Shaping a Minibinder Against a DinB Family Protein

A glutamate sits midway along an exposed helix of a DinB family protein from Bacillaceae, among other charged side chains and patches of nonpolar surface. The binder facing it is a 93-residue, three-helix protein that reaches the site with its first and third helices.

Target sequence: MDAMSFILLNFEEVRRRSIKVWMSIPQDRLDWRPDPEAMSCREMIHHVLEGEYLYHQMLEKPLNLSLTEEDNPYKLKTFSSVEEALKFAQPYREKFIEFLGILNENQLTEVKIDRSEMGYIRELGDMLLRVAYHESVHTGQLLDYLRTAKIPCPLIWD

Starting binder sequence: SKEEEEAAIRAALDEEKQAIFDEEGEITDELKKDKNNEALRERARAMIAELKAFLKAAQKRKRETESKFTKVLLRVLIAALEFMIMMLKKALK

Every structure and outcome here is computed, with nothing measured at the bench. Each step mutates the binder and is compared with the running best, which at first is the starting design.

What happens when Lys17 goes to His? This lysine, on the binder's first helix, forms a salt bridge with that central glutamate, the target's Glu94. Computed binding goes down, and the binder no longer settles into a reliable position. Histidine is shorter and mostly uncharged at neutral pH, so it probably cannot maintain the bridge.

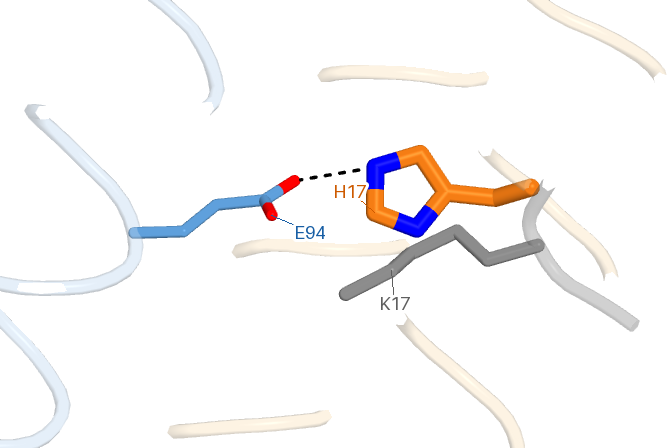
Lys17 to His near Glu94, with the old side chain in gray, the new one in orange and the target's residues in blue. Each close-up shows one of several predicted models, with close polar atoms joined by dashes; the text counts only contacts that most of the models share.

How about Lys68 to Pro, on the third helix? The lysine rests against the target's Ile102 and hydrogen bonds to the backbone of its Leu103. This is a predicted loss, with no dependable placement of the binder. Proline cannot donate that hydrogen bond and may also distort the helix.

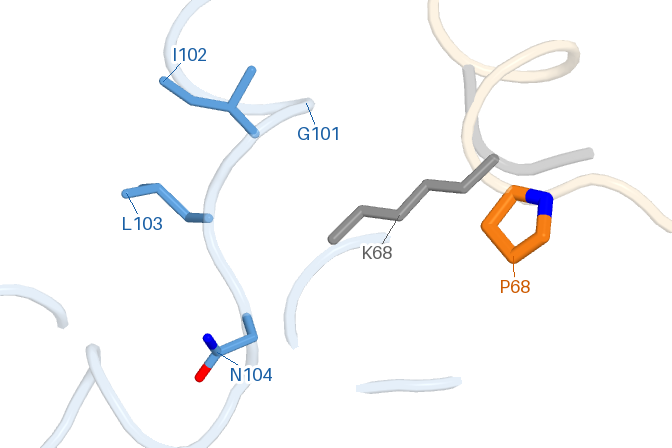
Lys68 to Pro beside the target's Gly101, Ile102, Leu103 and Asn104.

Can Lys17 to Arg go with Phe83 to Tyr? The lysine pairs with the target's Glu94, while the phenylalanine, on the third helix, lies against its Leu86 and Lys87. The variant is predicted to bind worse, and its docking is uncertain. Arginine keeps the charge but changes the shape, and tyrosine adds a hydroxyl near a nonpolar patch. Either could be responsible.

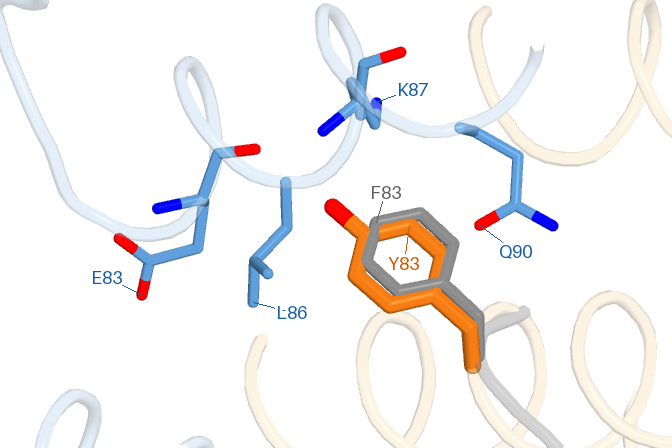
Phe83 to Tyr, laid onto the earlier design's pose, with the target's Glu83, Leu86, Lys87 and Gln90.

What do Gly25 to Asp and Val72 to Thr do together? Gly25, on the first helix, only grazes the target's Lys87, and Val72, on the third, sits against its Glu98 and Gly101. Computed binding goes up, and both mutations enter the running best. Asp25 takes over the salt bridge to Lys87 from the binder's Glu24, while Thr72 keeps the valine's contacts and brings a hydroxyl to a polar surface. The binder's Phe83 replaces its Phe21 against the target's Gln90, and its Met86 reaches the target's Leu86. Better charge pairing and a closer fit are both plausible, but the credit cannot be divided.

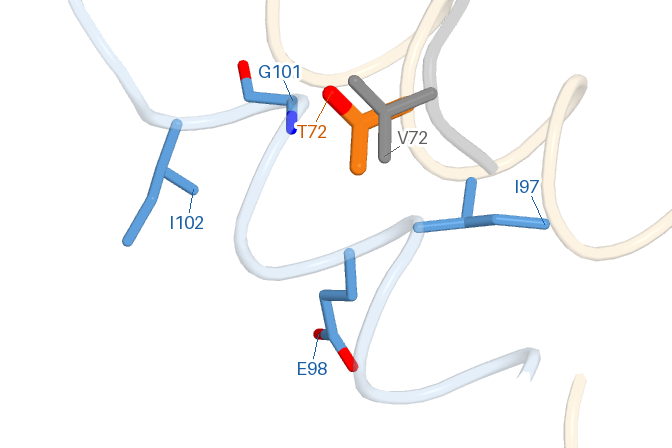
Val72 to Thr with the target's Ile97, Glu98, Gly101 and Ile102.

What comes of Lys90 to Ser? This lysine, near the end of the third helix, leans on the target's Met23 and Glu83. The result is a predicted gain, and the serine stays. It hydrogen bonds to Glu83, although the binder's Met86 loses touch with Met23. A short polar side chain may meet the glutamate at less cost than a long, flexible one.

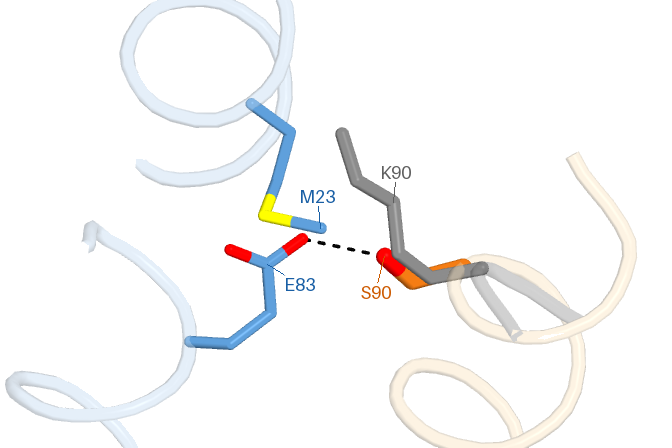
Ser in place of Lys90, beside the target's Met23 and Glu83.

How do Arg10 to Asp and Ala80 to Asn fare? Arg10, on the first helix, bridges to the target's Glu98, and Ala80, on the third, just brushes its Gln90 and Glu94. Computed binding falls sharply, leaving no trustworthy picture of the complex. Aspartate would turn an attraction into a repulsion, though the larger asparagine could also crowd the interface.

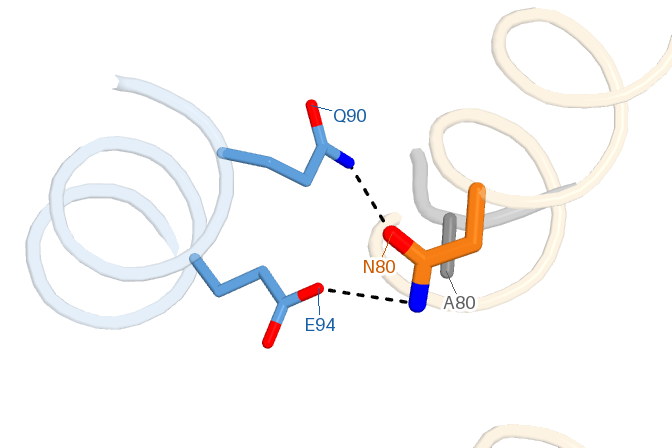
Ala80 to Asn near the target's Gln90 and Glu94.

And Lys17 to Leu with Asp25 to Glu? The old residues form salt bridges with the target's Glu94 and Lys87, respectively. This variant is predicted to bind far worse. Glu25 keeps its bridge, whereas Leu17 makes no lasting contact. That points to the missing lysine, though the longer acid may contribute.

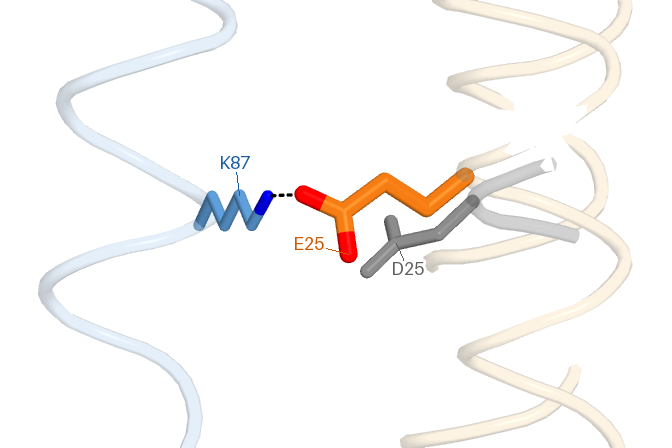
Asp25 to Glu opposite the target's Lys87.

What about Arg75 to Glu? This third-helix arginine lies against the target's Leu8, and in the starting design it also paired with the target's Glu12. The predicted loss is large, and the binder's position becomes unclear. Glutamate offers less length for packing and brings a negative charge near Glu12, both likely liabilities.

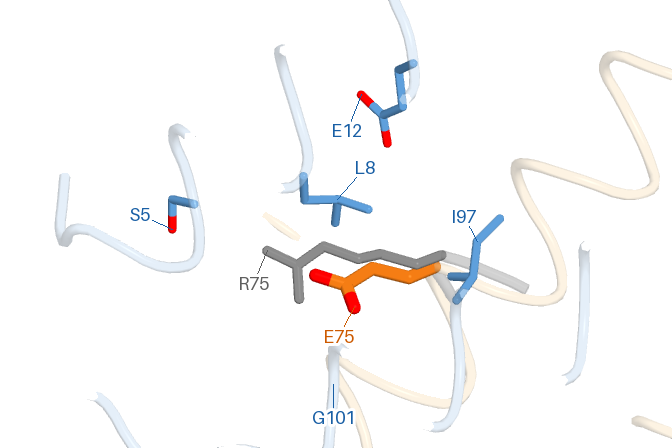
Arg75 to Glu among the target's Ser5, Leu8, Glu12, Ile97 and Gly101.

Where do Ala49 to Lys and Phe83 to Val lead? Ala49, on the second helix, is clear of the target, while Phe83 covers the target's Leu86, Lys87 and Gln90. Computed binding is about level, so the running best stands. Lys49 stays out of contact, and Val83 only skims the target's Ile19, Leu86 and Gln90. The binder's Met87 now meets Leu86 and Lys87, and its Arg75 regains the bridge to Glu12, while its Thr72, Val76 and Met86 give up contacts. This rearrangement may compensate for the missing ring.

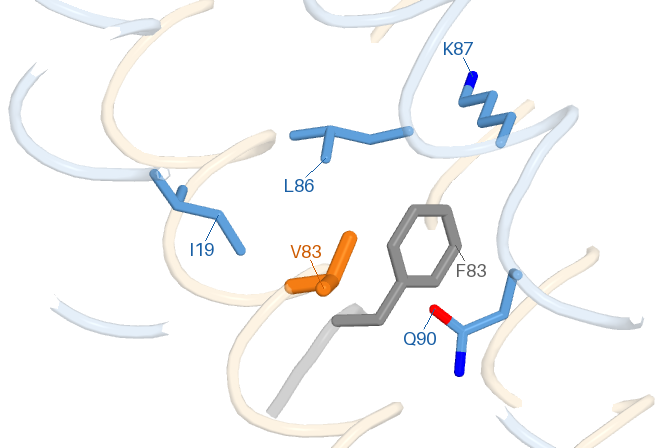
Phe83 to Val with the target's Ile19, Leu86, Lys87 and Gln90.

What follows from Lys17 to Glu and Lys68 to Gln? Lys17 pairs with the target's Glu94. Lys68 now packs against the target's Ile102 and hydrogen bonds to its Asn104 and to the backbone of Ile102 and Leu103. Computed binding drops steeply, and no convincing arrangement emerges. Glu17 would repel Glu94, and glutamine lacks the charged tip that suits backbone carbonyls at the end of a helix. Both may matter.

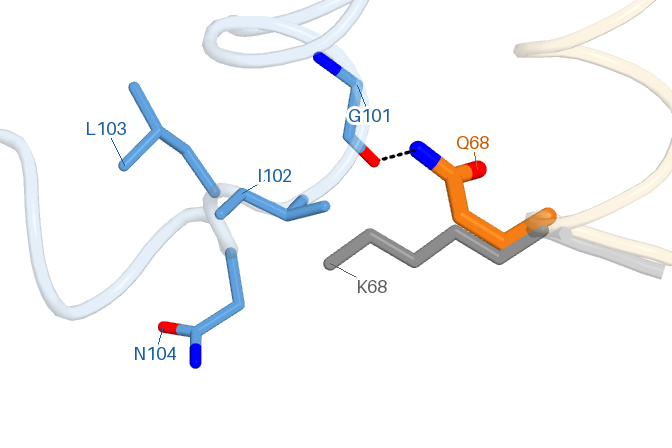
Lys68 to Gln beside the target's stretch from Gly101 to Asn104.

How does the third helix take Val76 to Pro and Ala80 to Arg? The valine nestles against the target's Glu94, Ile97 and Glu98, and the alanine lightly touches its Gln90 and Glu94. The pair is predicted to bind worse. Arg80 gains a salt bridge with Glu94, but Pro76 touches only that glutamate, and the binder's Thr72 slips off Glu98. Lost packing and a strained helix may outweigh the new bridge.

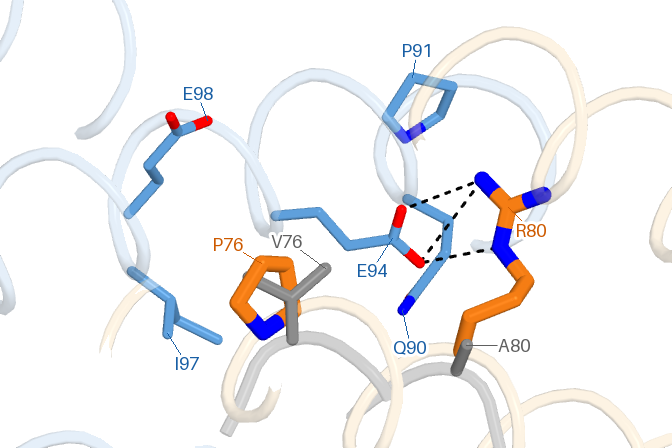
Val76 to Pro and Ala80 to Arg, facing the target's Gln90, Pro91, Glu94, Ile97 and Glu98.

What is the effect of Glu3 to Ala with Asn36 to Lys? One sits early in the first helix and the other in a loop, and neither holds on to the target. Computed binding is essentially unchanged, and neither is kept. The new side chains also stay off the interface, which probably explains it.

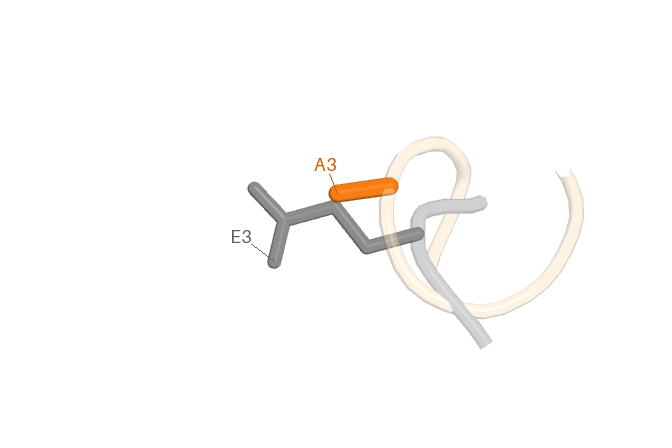
Glu3 to Ala, with no target residue close enough to draw.

What does Phe21 to Tyr bring? This first-helix ring now makes only glancing contact with the target's Gln90 and Glu94. It brings a large predicted gain and joins the running best. Tyr21 packs against both residues and hydrogen bonds to them, and the binder's Met86 returns to the target's Met23. The only addition is a hydroxyl, which seems to give these polar side chains a partner that the bare ring could not.

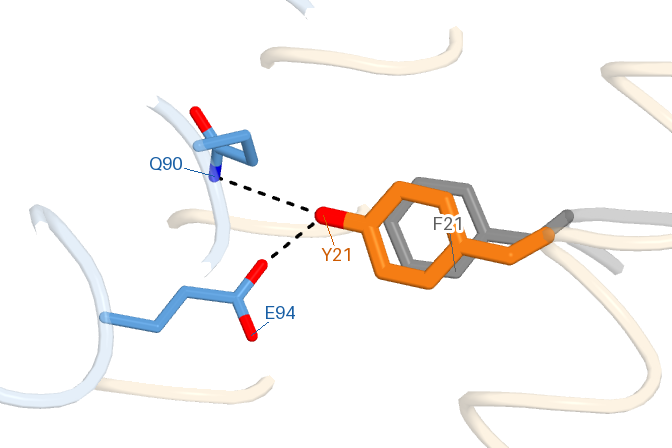
Phe21 to Tyr beside the target's Gln90 and Glu94.

How about Leu77 to Phe and Ala79 to Leu, both on the third helix? Leu77 has no steady partner on the target, and Ala79 has a backbone hydrogen bond with the target's Gln90. The variant is predicted to bind better, and both mutations carry forward. Leu79 spreads over the target's Arg93, Glu94 and Ile97, and the binder's Arg75 also reaches Ile97. Meanwhile, the binder's Lys68 loses its hydrogen bond to Ile102, and its Met86 leaves Met23. Leucine filling space over nonpolar atoms is the likeliest explanation, though Phe77, still out of contact, could act through the binder's fold.

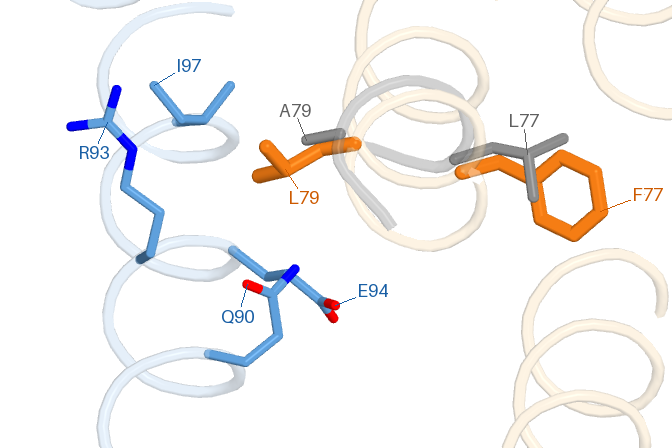
Ala79 to Leu and Leu77 to Phe, with the target's Gln90, Arg93, Glu94 and Ile97.

What happens with Lys52 to Gln? The lysine lies on the second helix, apart from the target. Computed binding holds about steady, and the mutation is set aside. Gln52 touches nothing on the target either. The binder's Met86 drifts off the target's Ile19, at no evident cost.

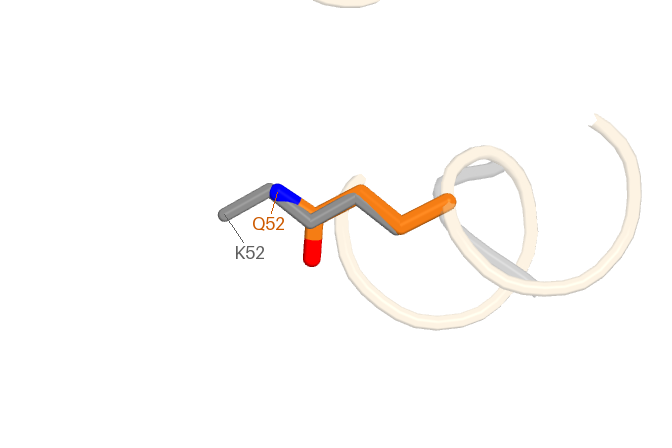
Lys52 to Gln, with no target residue in drawing range.

And Ile20 to Asp with Lys35 to Pro? Neither the first-helix isoleucine nor the loop lysine has a stable contact with the target. The prediction is much the same, so the running best remains. Both replacements stay clear of the interface, and a loop may accept proline more readily than a helix does.

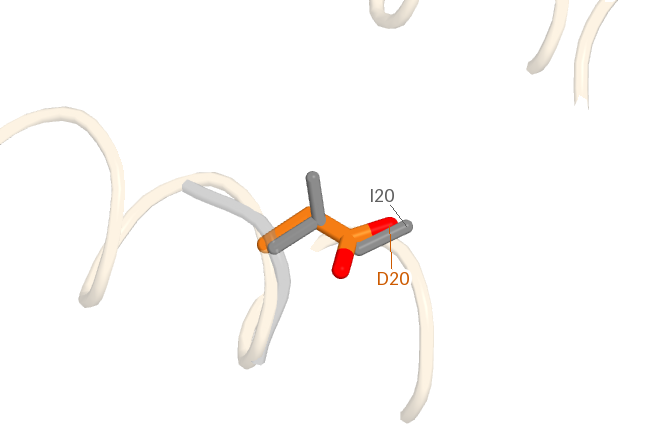
Ile20 to Asp, with no target residue near enough to show.

What comes of Lys62 to Phe? This second-helix lysine does not engage the target. There is no clear predicted change, and the lysine is retained. The ring finds no target surface to cover, so it probably has little to offer.

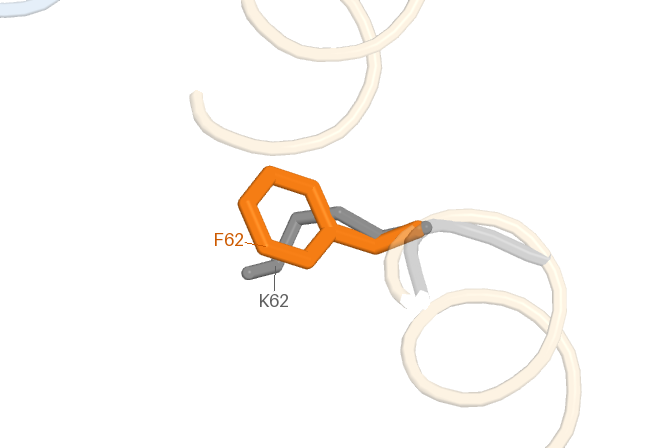
Lys62 to Phe, with no target residue close enough to appear.

How does Ala11 to Gln fare? The alanine sits next to Arg10 on the first helix, without a target contact of its own. Computed binding again stays level, and the mutation is not adopted. Glutamine apparently finds no partner despite its extra reach.

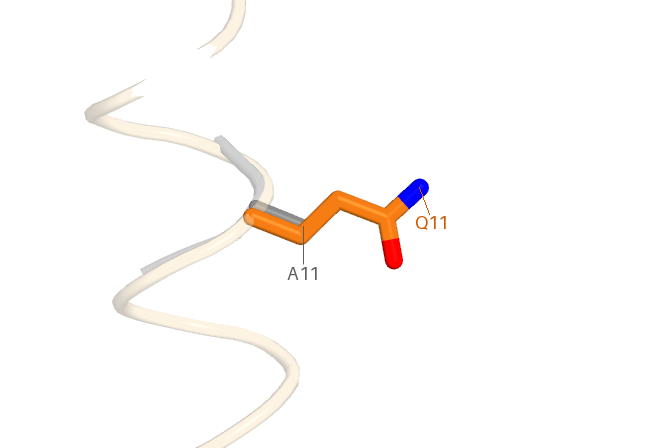
Ala11 to Gln, with no target residue nearby to draw.

The best design overall carries Phe21 to Tyr, Gly25 to Asp, Val72 to Thr, Leu77 to Phe, Ala79 to Leu and Lys90 to Ser. It is predicted to bind far better than the start, with a confidently modelled interface.

Final binder sequence: SKEEEEAAIRAALDEEKQAIYDEEDEITDELKKDKNNEALRERARAMIAELKAFLKAAQKRKRETESKFTKTLLRVFILALEFMIMMLKSALK

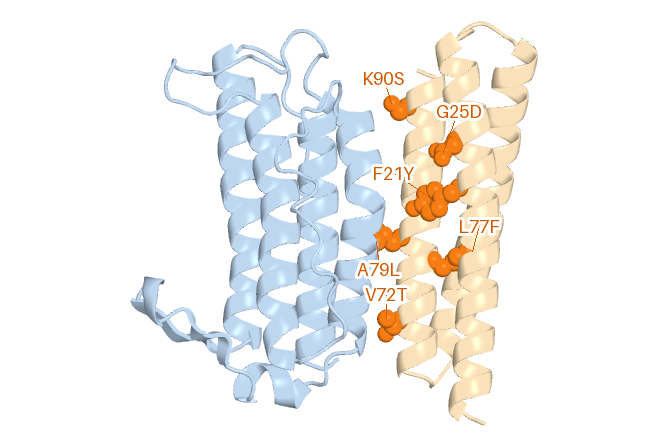
The final complex, with the target in pale blue, the binder in pale orange and the side chains that differ from the start as orange spheres.

On the binder's first helix, the predictions favor partners for the target's charged and polar residues: Arg10 for Glu98, Lys17 for Glu94, Asp25 for Lys87, and Tyr21 for Gln90 and Glu94. The tyrosine gives the largest predicted gain from a single mutation, and every variant lacking Lys17 fares worse, although only histidine is tried alone.

On the third helix, they favor Lys68 at the target's Ile102 to Asn104, Arg75 over its Leu8 and Ile97, and a small hydrogen-bonding Ser90 at its Glu83. Between these, the binder's Thr72, Val76 and Leu79 supply close packing along the target's Arg93 to Gly101. Its Phe83, Met86 and Met87 cover the patch around the target's Leu86, where the ring appears replaceable by valine.

The predictions argue against acids facing the target's glutamates and against proline in the contacting part of the third helix. Mutations confined to positions away from the interface leave computed binding about where it is.